Side chains and backbones in a nanobody against a WYL domain

The target is a WYL domain-containing protein from Bacillaceae, and the sequence used here may be just one domain of it. The site spans strand residues including Q16, I18, L20, I26, Q28 and L60 to S63, the helical pair D57 and Q58, and loops at K22 to K23 and T65 to S67. All structures and binding effects described here come from computation, not from experiment.

The target sequence: MGYLFRESMDHQKPIQVIYLSKKGEISQRNIIIMKKTATSIIARCLLRGKMRTFRVDQILAASFTSSDYSS

The starting binder, a 125-residue nanobody: DVQLVESGGGSVQAGGSLRLSCAASGKTSNIILMGWFRQAPGKEREGVAAGNRRGDYTYYADSVKGRFTVSLDNAENTVYLQMNSLKPEDTALYYCAALALISMYSGGLSVEWYWGQGTQVTVSS

This is the structural model for those sequences.
Amino acid sequence: MGYLFRESMDHQKPIQVIYLSKKGEISQRNIIIMKKTATSIIARCLLRGKMRTFRVDQILAASFTSSDYSS
Amino acid sequence: DVQLVESGGGSVQAGGSLRLSCAASGKTSNIILMGWFRQAPGKEREGVAAGNRRGDYTYYADSVKGRFTVSLDNAENTVYLQMNSLKPEDTALYYCAALALISMYSGGLSVEWYWGQGTQVTVSS
Repeated sequence: MGYLFRESMDHQKPIQVIYLSKKGEISQRNIIIMKKTATSIIARCLLRGKMRTFRVDQILAASFTSSDYSS
Repeated sequence: DVQLVESGGGSVQAGGSLRLSCAASGKTSNIILMGWFRQAPGKEREGVAAGNRRGDYTYYADSVKGRFTVSLDNAENTVYLQMNSLKPEDTALYYCAALALISMYSGGLSVEWYWGQGTQVTVSS
């Protein structure tokens, strides 16, 4: 995930994350990472444009989005 | 596909302990989370505990914190639930669950839940 996070921050590449909330809910989100700390990322959520903080240990998976970087 | 086989359910008196096990087989390399859900008669199924594949995050429902411990053995593709200080309200059918990544043809992420058949836990007062 480090490579994906760096690419998102440095080049404003959208990524998709699978996130496990503290309430135990699974979500899929498209984000662009603005800042990373040791334990968290601060990112713009592309659906609504709002900034959110995500804990890295609660990100279960990440990938570049297909609409921006494949085919 | 992923297949899940639970074991370890049974009957105990209140205050007792049980340990549930669930072994995964099939395309287990795609599993990103394993855990346990439960459903009592007449109630909605609820999440009990889960651990991510990296082993650095665990989720617990408030009702089981401090009494239950989830653990993953990645080498055996097995999730465990250690249940201590059991109460009659813990009586339920317990389901092993695994969340797996499915790679889409276009390279996006999607996920699918896989479920075991369930194992009964009964706690008598």

Residues are numbered sequentially along each chain, not by an antibody scheme. Swaps are always in the nanobody, whose binding loops are CDR1, CDR2 and CDR3. Each candidate is built from and compared with the current lead, initially the starting binder.

In CDR2, D56 rests against target D57. What does D56S do?

Result: Predicted affinity increases, and the swap is kept. S56 stays against target D57 and hydrogen bonds to its backbone, while binder R54 loses its bond there. Removing a negative charge beside a target aspartate probably relieves repulsion.

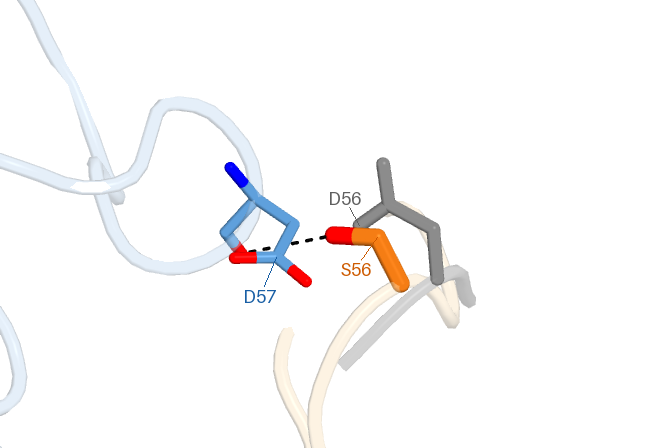
D56S beside target D57, with the old side chain gray, the new one orange and the target blue. These views use one predicted model apiece and draw its polar contacts as dashes; the text counts only contacts that most of the models share.

Y59 in CDR2 lies against target K23 and G24, and V111 in CDR3 against target I18. How does Y59I+V111F fare?

Result: Computed binding goes down. F111 still meets target I18, but I59 only grazes target L20, and binder R54 and S56 lose hydrogen bonds to the target backbone. Isoleucine may be too short to replace the ring, though either swap could be responsible.

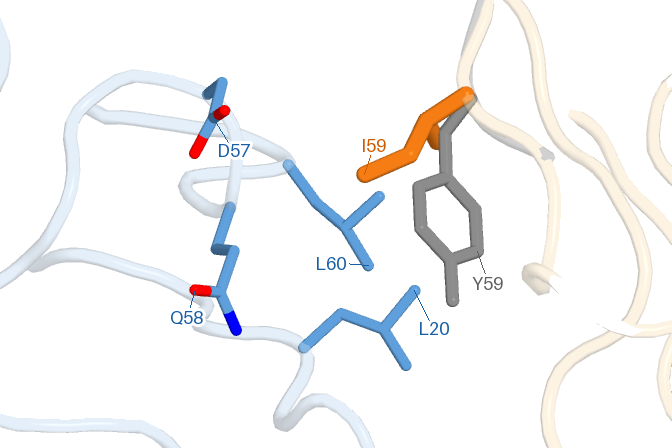
Y59I with target L20, D57, Q58 and L60, the old binder overlaid on the new pose.

Y57 in CDR2 contacts target L20, D57 and Q58, while W113 in CDR3 brushes target I26. What follows from Y57H+W113Y?

Result: The pair is predicted to be strongly deleterious. The complex cannot be modelled reliably, so there are no contacts to explain the loss or assign it to one swap.

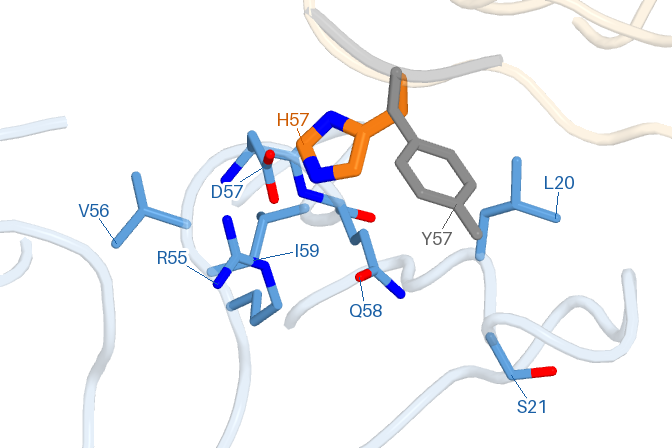
Y57H overlaid on the lead's pose, near target L20, S21 and R55 to I59.

What about Y57G alone, which removes the side chain lying against target L20, D57 and Q58?

Result: Computed binding goes up, giving a new lead. G57 forms a backbone-to-backbone hydrogen bond with target D57. Binder T58 now bonds through its backbone to target Q58, N52 bonds to the backbone of target I59, and I32 reaches target I18. Binder R54 and S56 give up their bonds to the target backbone. Glycine's small size and flexibility seem to let the main chains approach each other.

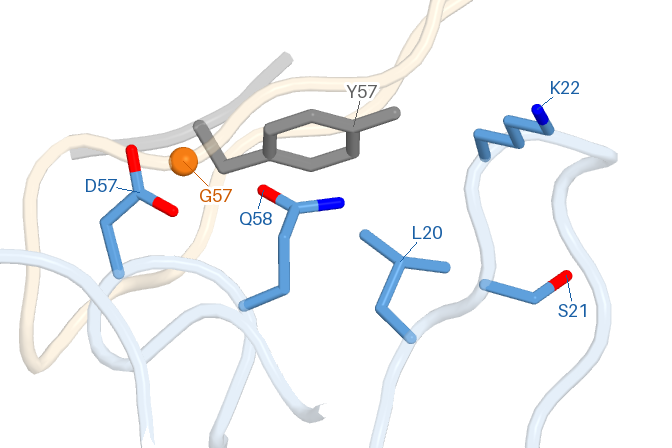
Y57G among target L20, S21, K22, D57 and Q58.

L33 in CDR1 sits against target L60, and S56 now only skims target D57. What is the effect of L33D+S56L?

Result: Predicted affinity decreases sharply, and no dependable pose emerges. A charge against a hydrophobic leucine is a plausible cause, but S56L may contribute too.

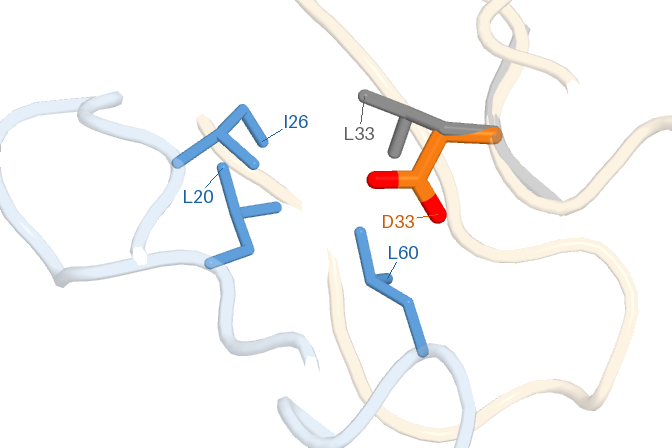
L33D overlaid on the lead's pose, with target L20, I26 and L60.

N52 in CDR2 hydrogen bonds to the backbone of target D57 and I59 and lies against target L60. How does N52P compare?

Result: It is predicted to diminish binding greatly. P52 makes only faint contact with target D57 and L60, and binder T58 loses its bond to target Q58. Proline cannot donate hydrogen bonds, and its rigid ring may also distort the loop.

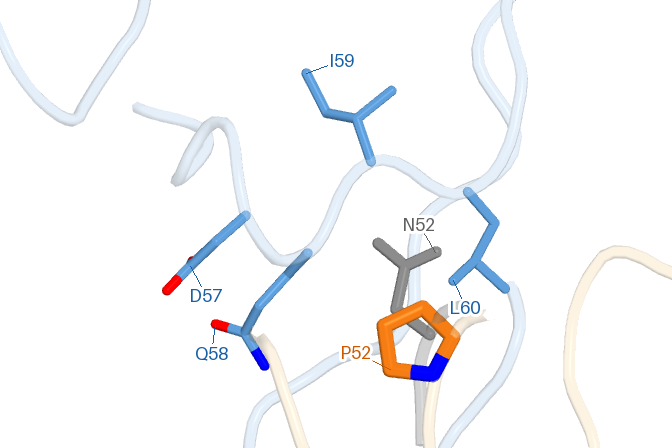
N52P beside target D57, Q58, I59 and L60.

In CDR3, L101 contacts target A61. L109 covers target Q16, I18 and A61 to S63, and its backbone bonds to target Q16 and Q28. What does L101I+L109M do?

Result: The pair is predicted to boost binding, and both swaps carry forward. M109 keeps the leucine's contacts, while I101 draws back to a light touch on target A61. Flexible methionine may fit the strand surface better, but the contacts neither explain the gain nor single out a swap.

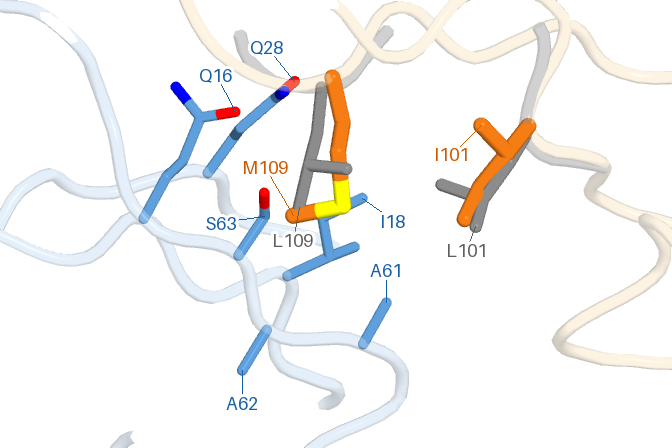
L109M and L101I with target Q16, I18, Q28, A61, A62 and S63.

S56 lightly touches target D57, and S106 in CDR3 bonds through its backbone to target S66. What happens with S56T+S106R?

Result: Predicted affinity decreases. T56 remains peripheral, and R106 keeps the bonds to target S66 and adds one to target T65. Binder R54 gains a bond to the backbone of target I59, but N52 loses its own, along with its contact with target L60. That loosening of N52 may outweigh the gains.

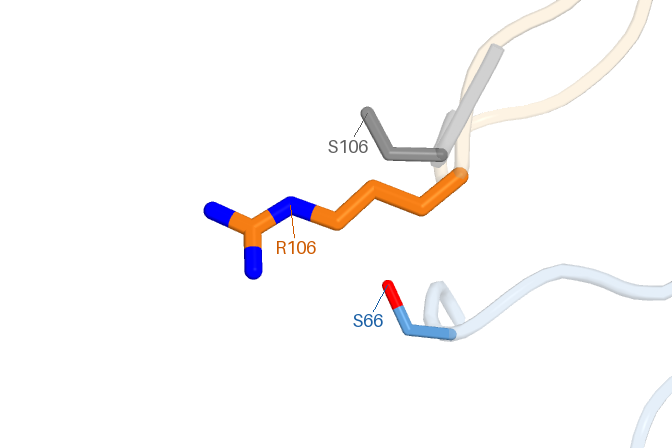
S106R next to target S66.

Y59 now lies across target L20, K22, K23 and G24. How does Y59K fare?

Result: Computed binding goes down steeply. K59 retains target L20 and K22 and bonds to the K22 backbone, but leaves target K23 and G24. A broad ring probably covers this loop better, and a positive charge may be unwelcome beside two lysines.

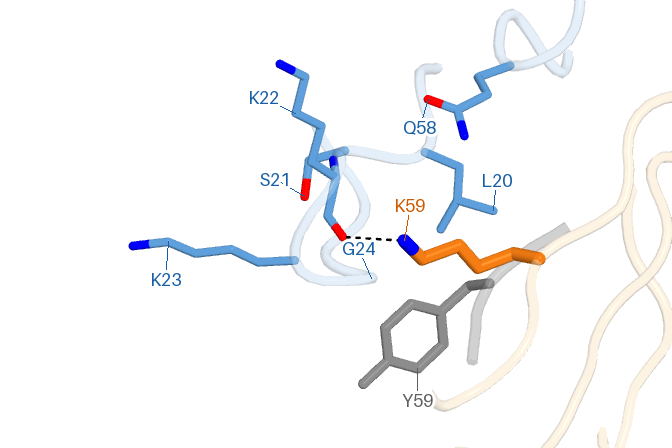
Y59K with target L20 to G24 and Q58.

With L33 against target L60 and Y59 along target L20 and K22 to G24, what does L33F+Y59I bring?

Result: A large drop in predicted affinity. F33 contacts target L20 and L60, and I59 meets target L20, K22 and Q58 but misses K23 and G24. The backbone bonds of binder G57 and T58 disappear, suggesting that CDR2 is displaced, although either swap could cause this.

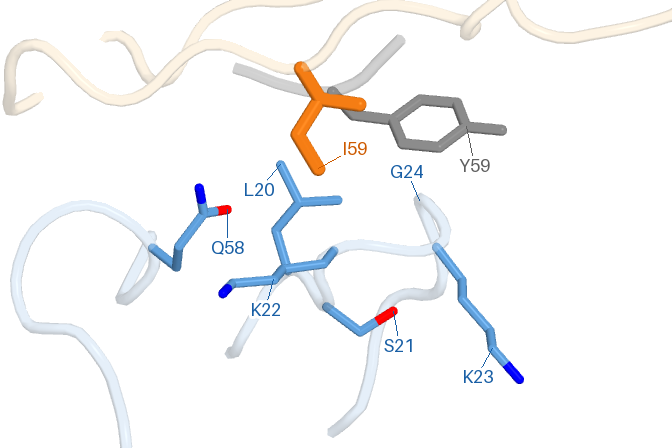
Y59I with target L20 to G24 and Q58.

G107 in CDR3 makes glancing contact with target Q16 and T65. What does G107H do?

Result: The swap is predicted to be neutral, and the lead stands. H107 also brushes target S66 and S67, but all its contacts are light, probably because it sits at the rim of the interface.

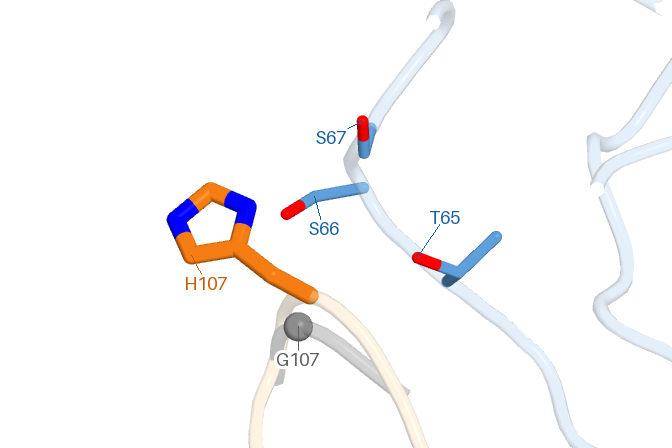
G107H near target T65, S66 and S67.

And G107L, a hydrophobic swap at the same glycine beside target Q16 and T65?

Result: Computed binding stays about level, so this swap is also left behind. L107 skims target Q16, T65 and S67. These polar neighbours seem to leave room for a side chain while offering it little.

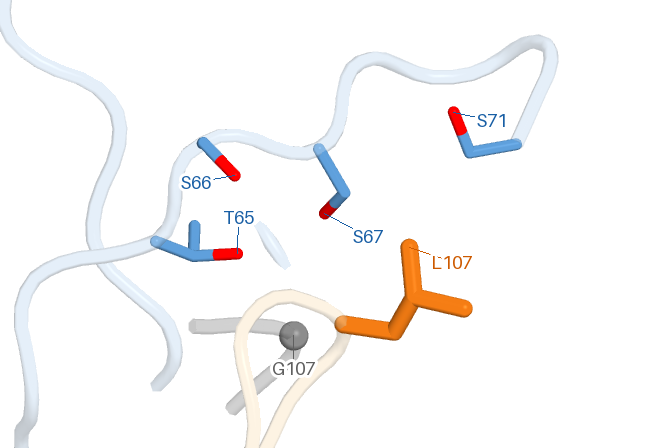
G107L near target T65, S66, S67 and S71.

S56 grazes target D57, and G57 shares a backbone bond with it. M109 covers target Q16, I18 and A61 to S63. What is the effect of S56T+G57Y+M109I?

Result: The combination is predicted to diminish binding. T56 stays marginal, and Y57 trades the backbone bond for contacts with target L20, D57 and Q58. I109 keeps its backbone bonds but no longer lies against target Q16. Binder L33 gains target L20 and R54 bonds to target I59, while I32 loses target I18 and N52 loses target I59 and L60. Undoing Y57G probably contributes, though the other swaps may too.

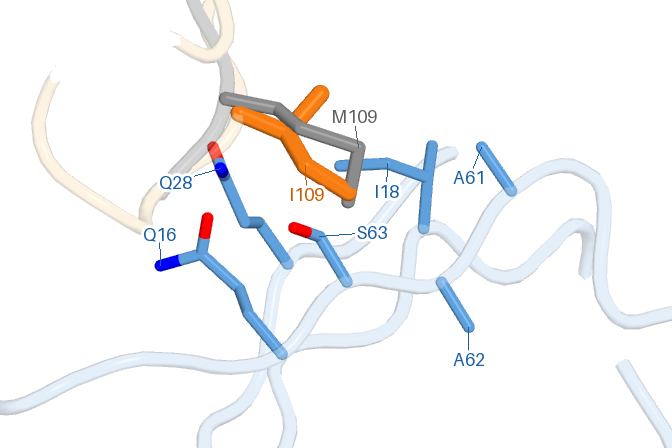
M109I with target Q16, I18, Q28, A61, A62 and S63.

L33 contacts only target L60. What does L33F do by itself?

Result: Predicted affinity decreases greatly. F33 touches target L20 and I26 as well as L60, and binder W113 settles against target I26, so the contacts do not account for the loss. The ring may be too bulky for this space. This swap could be enough to explain the outcome of L33F+Y59I.

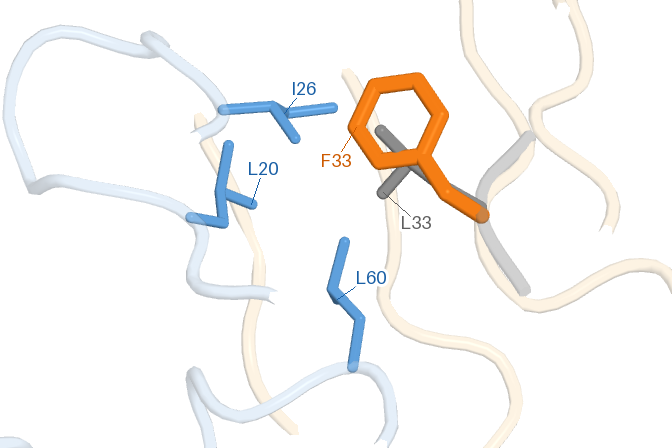
L33F among target L20, I26 and L60.

T58 in CDR2 bonds through its backbone to target Q58, and G107 skims target Q16 and T65. How does T58P+G107H compare?

Result: Computed binding goes far down. P58 has no stable target contact, binder G57 loses its bond to target D57, and N52 loses its bond to target I59. H107 just brushes target Q16, N30 and T65. Since G107H alone is predicted to be neutral, the likely cause is proline, which lacks a backbone NH and constrains the loop.

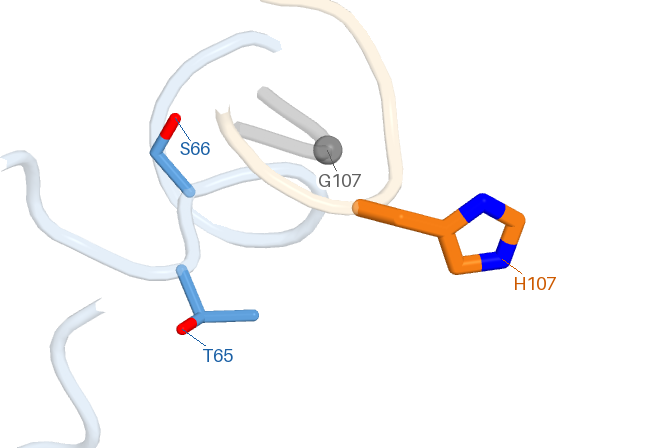
G107H near target T65 and S66.

T58 has its backbone bond to target Q58. In CDR3, M104 grazes target S63, and V111 grazes target I18 and Q28. What does T58K+M104Y+V111I do?

Result: The trio is predicted to be beneficial and becomes the current lead. K58 preserves the backbone bond, Y104 rests firmly against target S63, and I111 against target I18 and Q28. The new CDR3 side chains appear to close small gaps, but no single swap can be credited.

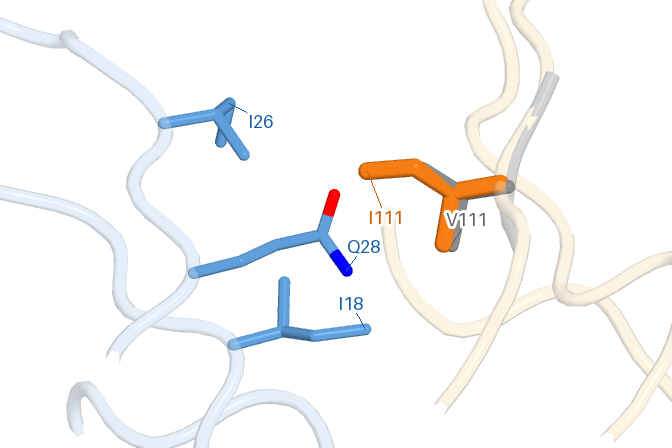
V111I with target I18, I26 and Q28.

I32 in CDR1 contacts target I18, L60 and A61. What follows from I32A?

Result: Computed binding goes down. A32 reaches only target L60, and binder I101 moves against target I18 and A61. Binder Y59 loses target L20, Y104 loses target S63, and S106 loses its bond to the backbone of target S66. Alanine seems too small to fill this hydrophobic patch.

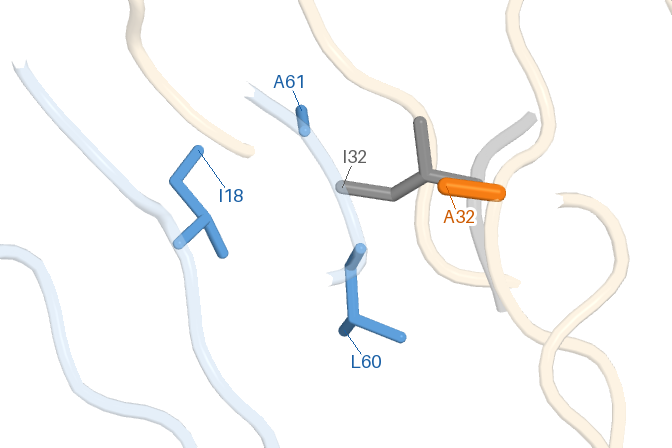
I32A with target I18, L60 and A61.

R54 in CDR2 now lightly touches target L60 and A61, and L99 in CDR3 lies against target I26. How does R54V+L99W fare?

Result: The pair is predicted to diminish binding severely, and its placement on the target is too uncertain to read contacts from. Tryptophan might crowd target I26, but the two swaps cannot be separated.

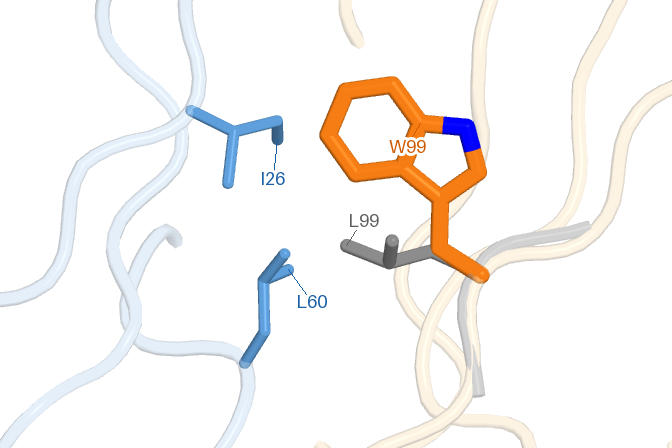
L99W overlaid on the lead's pose, with target I26 and L60.

The best design overall carries D56S+Y57G+T58K+L101I+M104Y+L109M+V111I. Its predicted affinity is far above that of the starting binder, and its interface is modelled with confidence.

The final sequence: DVQLVESGGGSVQAGGSLRLSCAASGKTSNIILMGWFRQAPGKEREGVAAGNRRGSGKYYADSVKGRFTVSLDNAENTVYLQMNSLKPEDTALYYCAALAIISYYSGGMSIEWYWGQGTQVTVSS

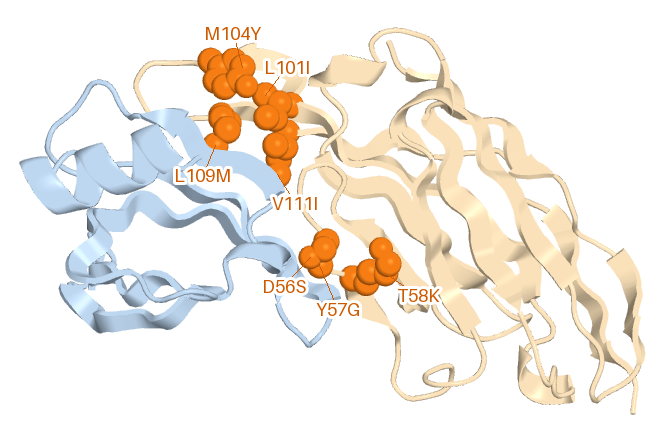
The whole final complex, with the target pale blue, the binder pale orange and side chains that differ from the start as orange spheres.

The predictions favor aliphatic side chains of moderate size over the target's strands: binder I32 against target I18, L60 and A61, L33 against target L60, and L99 against target I26. The best design completes this surface with M109 across target Q16, I18 and A61 to S63, I111 against target I18 and Q28, and Y104 against target S63, though those three arrive in groups of swaps.

Along target D57 to I59, the predictions favor hydrogen bonds involving the backbone, supplied by asparagine at binder position 52, glycine at 57 and a non-proline residue at 58. Serine suits binder position 56, and a tyrosine ring at 59 covers target L20 and K22 to G24. The CDR3 backbone at 106, 107 and 109 adds bonds to target S66, Q16 and Q28, while the side chain at 107 appears to matter little.

The predictions argue against proline at binder positions 52 or 58, aspartate at 56, lysine at 59, phenylalanine at 33 and shrinking I32 to alanine. Extra contacts alone do not reliably raise computed binding on this target, where close fit and a well-seated CDR2 backbone seem to count for more.